# A minibinder at the surface of PdeM

The target is PdeM, a ligase-associated DNA damage response endonuclease from Planctomycetota, shown as what may be a single domain: MSTSASSQHSVTITLAGESVRLMPQRAVWWEDRRTAFVADLHFGKEAAFRSAAIPVPDQTLRTLDQLSGLVAETSIERLVILGDLIHSRRGRCERTFALITDWRARHSELQIDLVRGNHDRSSGDPPAAWRIACVSEPFPMPPFLLRHHPESGDSEGILAGHLHPMVRLSGAGRDSARLACFLLRNGILHLPAFSSFVDGAVIRPVQGDQIYGICEARVLTLL

The starting design is a minibinder of 65 residues: MKLILKKNVKELREYRKKYPNKRIIVIEDETGKQLVIRPDGSIYEPGEPDIYPVDSDTKFNVIEL

The site consists mostly of strands from two stretches of the target, R168 to L179 and C215 to L223. Residues numbered 65 or below always belong to the binder here, and those above 160 to the target.

Along the first stretch, binder I25, Q34 and V36 cover target L169 to A172, R23 and L65 meet D175, and M1 rests on L179. Along the second, binder L3, L5 and I63 lie over the region from C215 to L220, while I27, G32 and K33 engage L222 and L223.

All structures and effects on binding described here come from modeling, and none has been tested by experiment. Each trial makes one or more replacements in the template, the best design so far, and is compared with it.

## Contacts across both target stretches

Trial 1 makes L5G, and predicted binding is essentially unchanged. L5, in the binder's first strand, lies against target R218, a contact that glycine cannot keep. Meanwhile M1 picks up A177 and N61 picks up L220. Either the leucine contributes little or these new contacts offset its loss. The starting design remains the template.

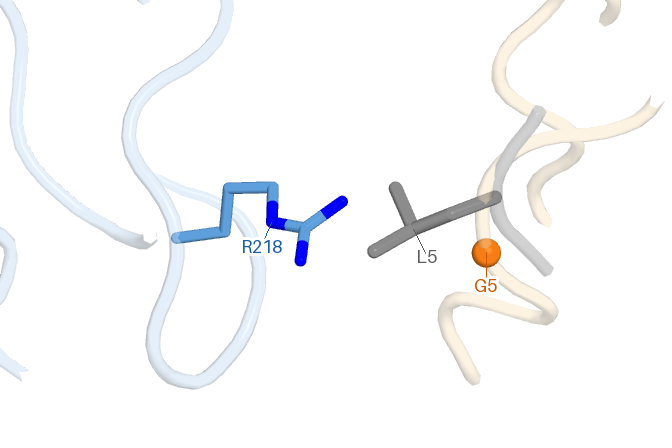
L5G beside target R218, with the old side chain in gray, the new one in orange and target residues in blue. These views use one predicted model apiece and draw its polar contacts as dashes; a bond that most other predictions lack is treated as absent in the text.

Trial 2 makes Q34Y, and predicted affinity is much lower. Q34, in the third strand, rests on target L169 and forms a hydrogen bond to the backbone of S170. Tyrosine keeps the L169 contact but loses the bond. A plausible reading is that a bulky, rigid ring fits poorly beside a backbone that a slender amide can approach.

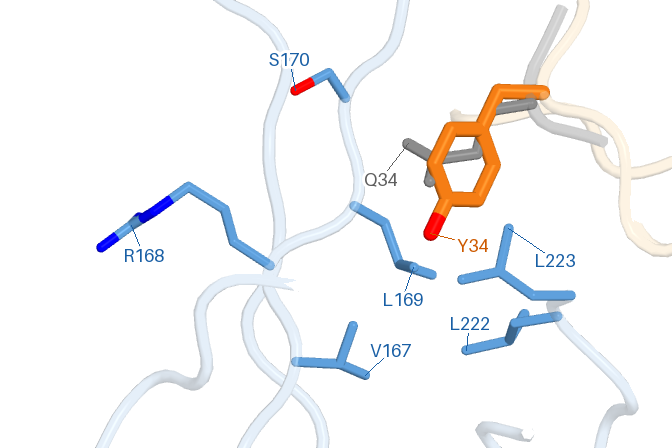
Q34Y with target R168, L169, S170 and their neighbors.

Trial 3, R23H/I63F, is predicted to be severely damaging. In the template, loop residue R23 forms a salt bridge with target D175, and I63 in the fifth strand sits against C215. The variant cannot be placed reliably on the target, so its contacts are unknown. Histidine, shorter and mostly neutral, would probably give up the salt bridge, and phenylalanine may crowd C215. Either could be responsible.

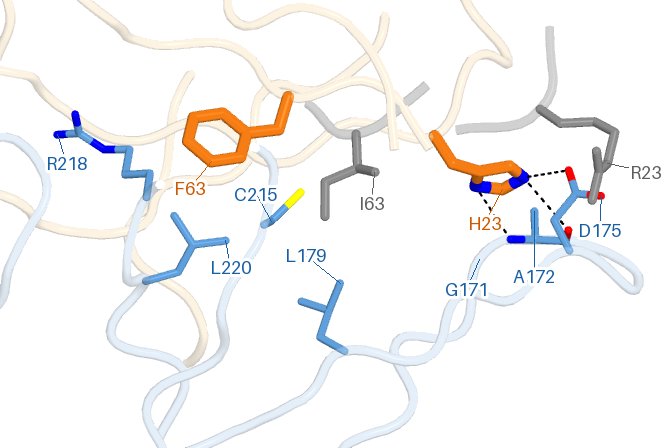
R23H/I63F with target residues including D175, C215 and L220.

Trial 4, Q34R/V36K, gives far weaker predicted binding. These third-strand positions normally cover target L169 through A172, with V36 against the small G171 and A172. No dependable binding arrangement emerges for the variant. Two long, positively charged side chains may be hard to accommodate on this uncharged surface, particularly with target R168 nearby, but their effects cannot be separated.

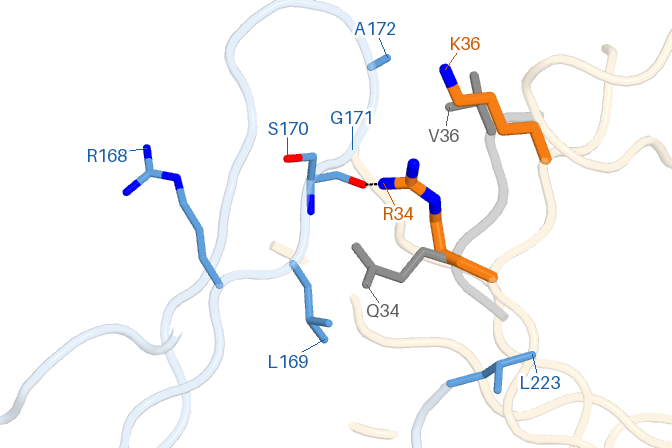
Q34R/V36K along target R168 to A172.

Trial 5, I25N, is expected to reduce affinity sharply. I25, in the second strand, nestles against target L169, S170 and S176, and with asparagine the binder's placement becomes uncertain. The two side chains are of broadly similar size, which suggests that this position needs nonpolar character. Asparagine is also less at home in a strand.

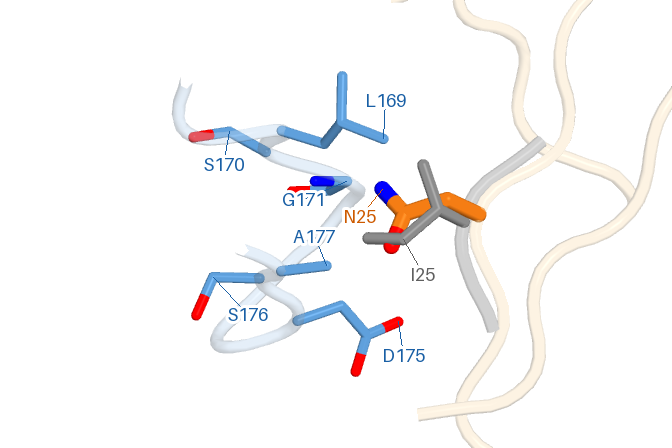
I25N among target L169, S170, S176 and adjacent residues.

Trial 6, L5M, is predicted to be tolerated, without any gain. Methionine only grazes target R218, where leucine made steady contact. Binder I4 now meets C215 and L220, but M1 leaves L179, L3 leaves R218, and K6 brings its positive charge close to R218. These shifts may cancel out. Taken with the glycine result, this suggests that position 5 is undemanding.

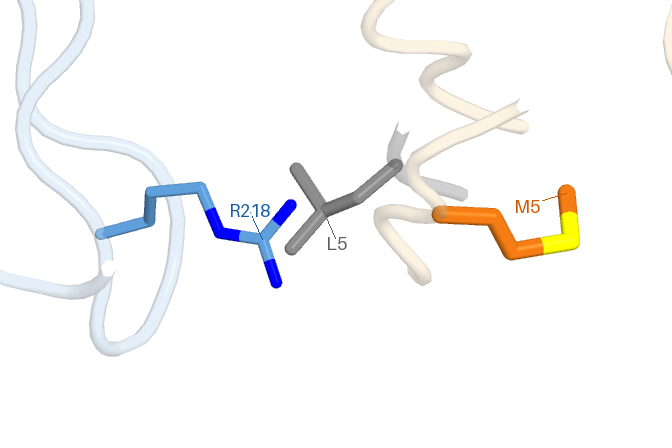
L5M next to target R218.

## The D175 region and the binder's loops

Trial 7 makes I25F/L65I, and predicted affinity stays about level. The ring at position 25 keeps the isoleucine's contacts and spreads onto target G171, D175 and A177. At the binder's C-terminus, I65 lets go of D175 and S176, which L65 covered. M1 also gains C215, and Q34 gains a hydrogen bond to the R168 backbone. The ring may be making up for what the terminus loses, but the added contacts bring no net benefit, and the pair is not kept.

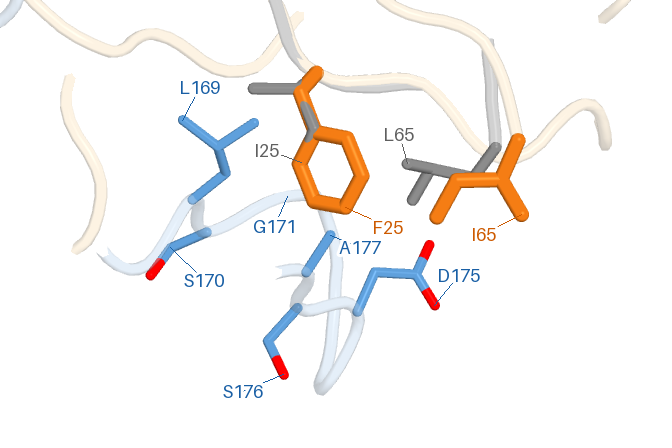
I25F/L65I against target L169 to G171 and D175 to A177.

With trial 8, M1S/K33N, predicted binding is much weaker. In the template, the N-terminal M1 touches target L179 and third-strand K33 lies along L223. Both have long side chains with hydrocarbon surface to offer a leucine. Their short, polar replacements probably offer less, but the modeled complex is too uncertain to show this or to single out either one.

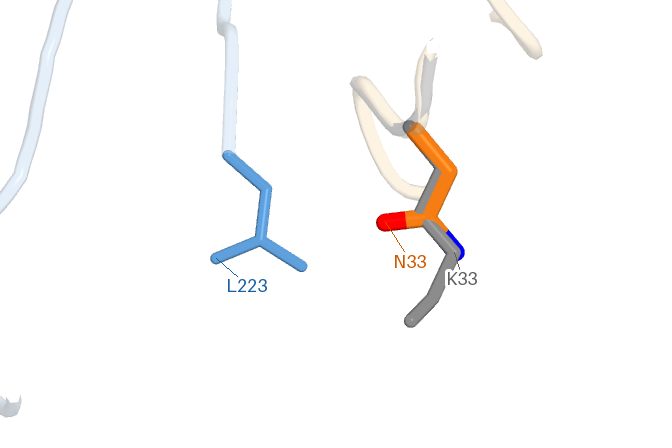
K33N near target L223, with the variant superimposed on the template's pose.

Trial 9, L5I/R23Y, is expected to reduce affinity greatly. The original residues contact target R218 and D175, respectively, and the variant has no well-defined position on the target. Since position 5 has accepted both glycine and methionine, suspicion falls on tyrosine, which cannot supply the positive charge that D175 favors. This remains an inference, because R23Y is not tested alone.

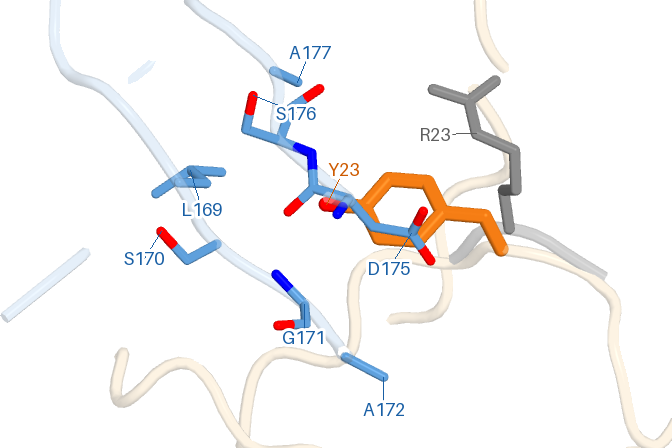
R23Y near target D175 and its neighbors, with the variant superimposed on the template's pose.

## The R218 and L220 patch

Trial 10 makes N61F, and predicted binding is stronger. N61, in the fifth strand, has no lasting contact with the target, whereas phenylalanine reaches both R218 and L220. An aromatic ring can cover a leucine and lie along an arginine side chain, which likely explains the gain. Binder L5 loses its own contact with R218, another sign that it is dispensable. The N61F design becomes the template.

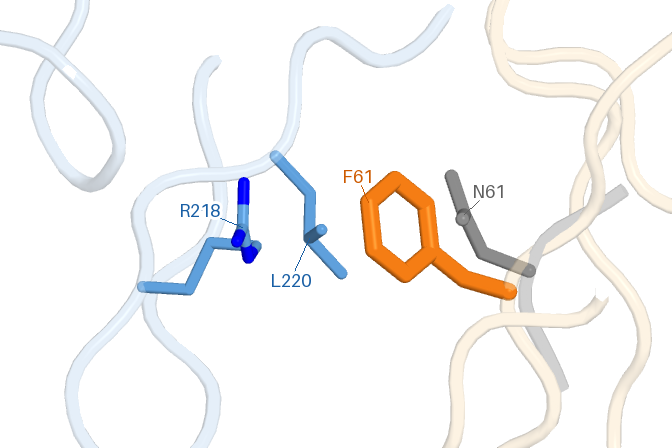
N61F with target R218 and L220.

## Around L169, S170 and G171

Trial 11, D29E/Q34T, leaves predicted affinity about the same, and the template stays. Loop position 29 makes no stable target contact with either acid. Threonine at 34 only brushes target L169 and S170, without the glutamine's hydrogen bond, and I25 loses a contact it has with A177 in this template. The contacts do not explain why so little changes. The hydrogen bond appears not to be essential, at least in this pair, perhaps because a small polar residue sits comfortably beside the target backbone.

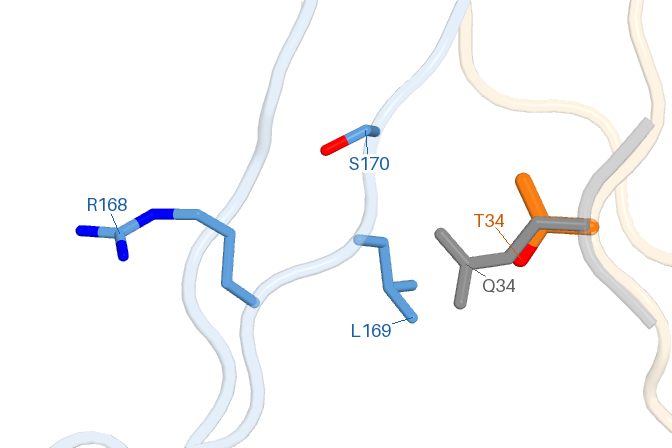
Q34T beside target R168, L169 and S170.

Trial 12, E30A/P46V, is expected to enhance affinity. Both positions lie in loops, and neither engages the target in the template. A30 still does not, but V46 settles against target S170 and G171, while I25 trades A177 for D175. Glycine leaves the target backbone accessible, so a compact nonpolar side chain can approach closely. That makes valine an appealing explanation, although removing a charge or freeing a loop from proline could also help. Both replacements join N61F in the template.

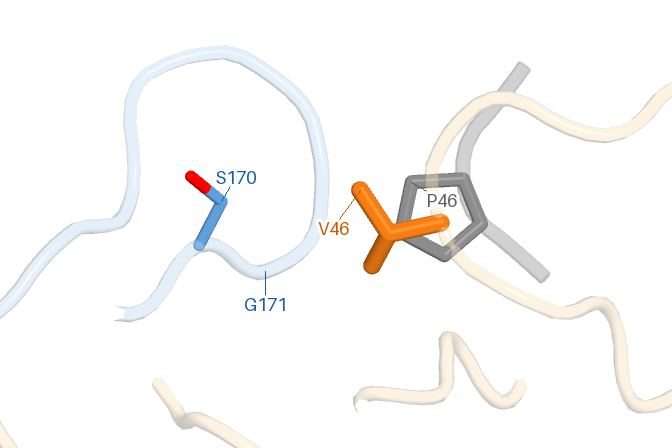
P46V with target S170 and G171.

Trial 13 makes Q34I, and predicted affinity is lower. Isoleucine still rests on target L169, but it cannot form the hydrogen bond to S170, and binder V46 loses its S170 contact too. Threonine also lacked the bond and was tolerated alongside D29E. The cost may therefore come from putting a larger, wholly nonpolar branched side chain beside the polar backbone and disturbing a neighbor.

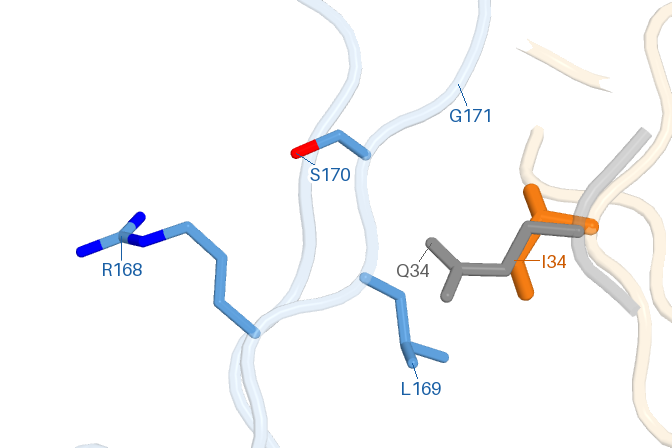
Q34I along target R168 to G171.

Trial 14, M1K/Q34E, is predicted to be highly damaging. The template's contacts with target L179, L169 and S170 cannot be followed in the variant, whose binding mode is unresolved. Lysine would bring a charge to the nonpolar L179. Glutamate has the shape of glutamine but is charged and cannot donate a hydrogen bond. Either change, or both, could account for the loss.

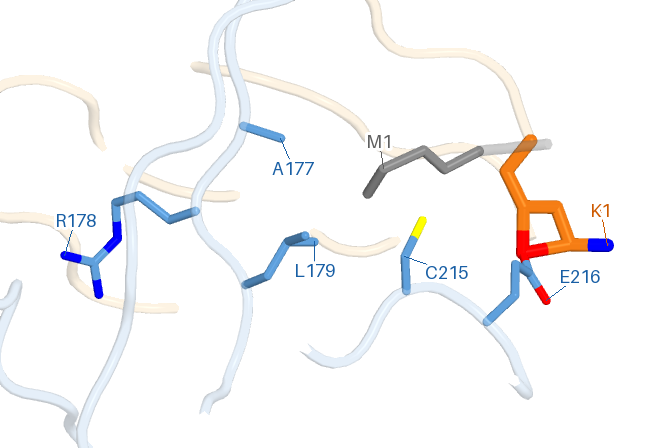
M1K near target A177 to L179, C215 and E216.

## Binder loops and the C-terminus

Trial 15, K22Q/P49K, is predicted to be neutral and is not carried forward. Neither loop position holds a contact with the target before or after. Elsewhere, I25 exchanges D175 for A177, and G32 loses its backbone hydrogen bond with target L223. Replacements outside the contact surface can thus shift modeled details with little overall effect.

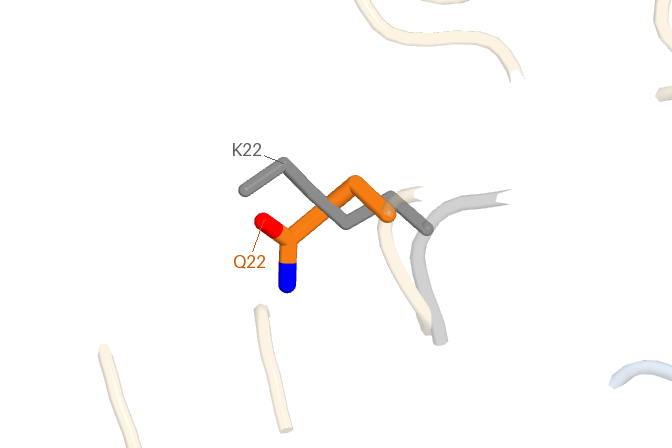
K22Q, with no target residue near enough to be drawn.

Trial 16 makes L65S, and predicted binding is weaker. The terminal leucine lies against target D175 and S176, and serine holds neither. Binder L3 also loses L220, and new contacts from M1 to C215 and K33 to L223 apparently do not compensate. Isoleucine lost the same terminal contacts in trial 7 without a net cost, but it was nonpolar and came with F25 over the same area. Nonpolar cover in this region may be what matters.

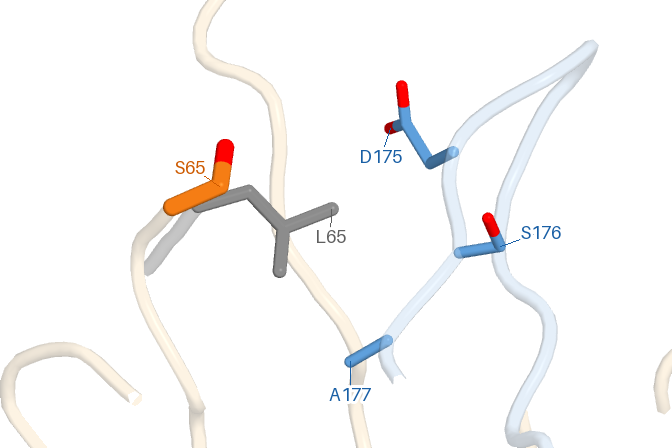
L65S beside target D175, S176 and A177.

## The interface as a whole

The best design is the template from trial 12, carrying E30A/P46V/N61F. Its predicted binding is much stronger than that of the starting design, and its interface is modeled with confidence.

Its sequence is: MKLILKKNVKELREYRKKYPNKRIIVIEDATGKQLVIRPDGSIYEVGEPDIYPVDSDTKFFVIEL

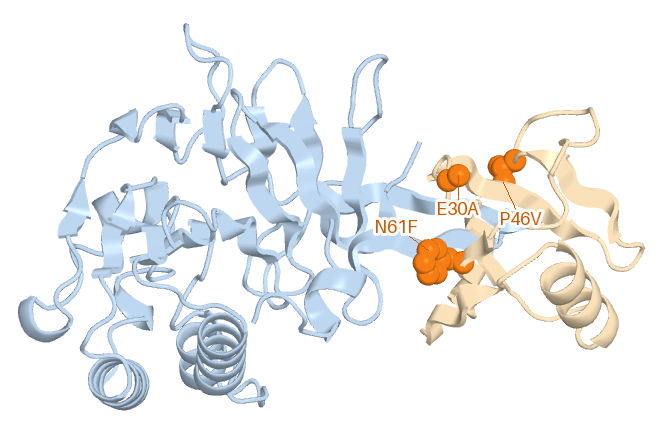
The final complex, with the target in pale blue, the binder in pale orange and the E30A/P46V/N61F side chains as orange spheres.

The predictions favor a binder that lays nonpolar side chains across both stretches of this site. On the C215 to L223 stretch, an aromatic residue at 61 against R218 and L220 is the one gain traced to a single replacement. L3, I27, I63 and the G32 backbone complete that side, although their individual contributions are untested. On the other stretch, the models favor a hydrophobic residue at 25, leucine at 65 and, in combination with A30, valine at 46 against S170 and G171.

Two polar residues look worth keeping: R23 opposite target D175, and Q34 beside the S170 backbone, where threonine may also serve. The predictions argue against small polar residues at 25 or 65 and against tyrosine or isoleucine at 34. With less certainty, since the evidence comes from paired replacements, they also disfavor charges at 34 or 36, a polar or charged residue in place of M1, and removal of the charge at 23. Positions 5, 22, 29 and 49 appear to leave room for variation, but the replacements tried there offer no predicted gain.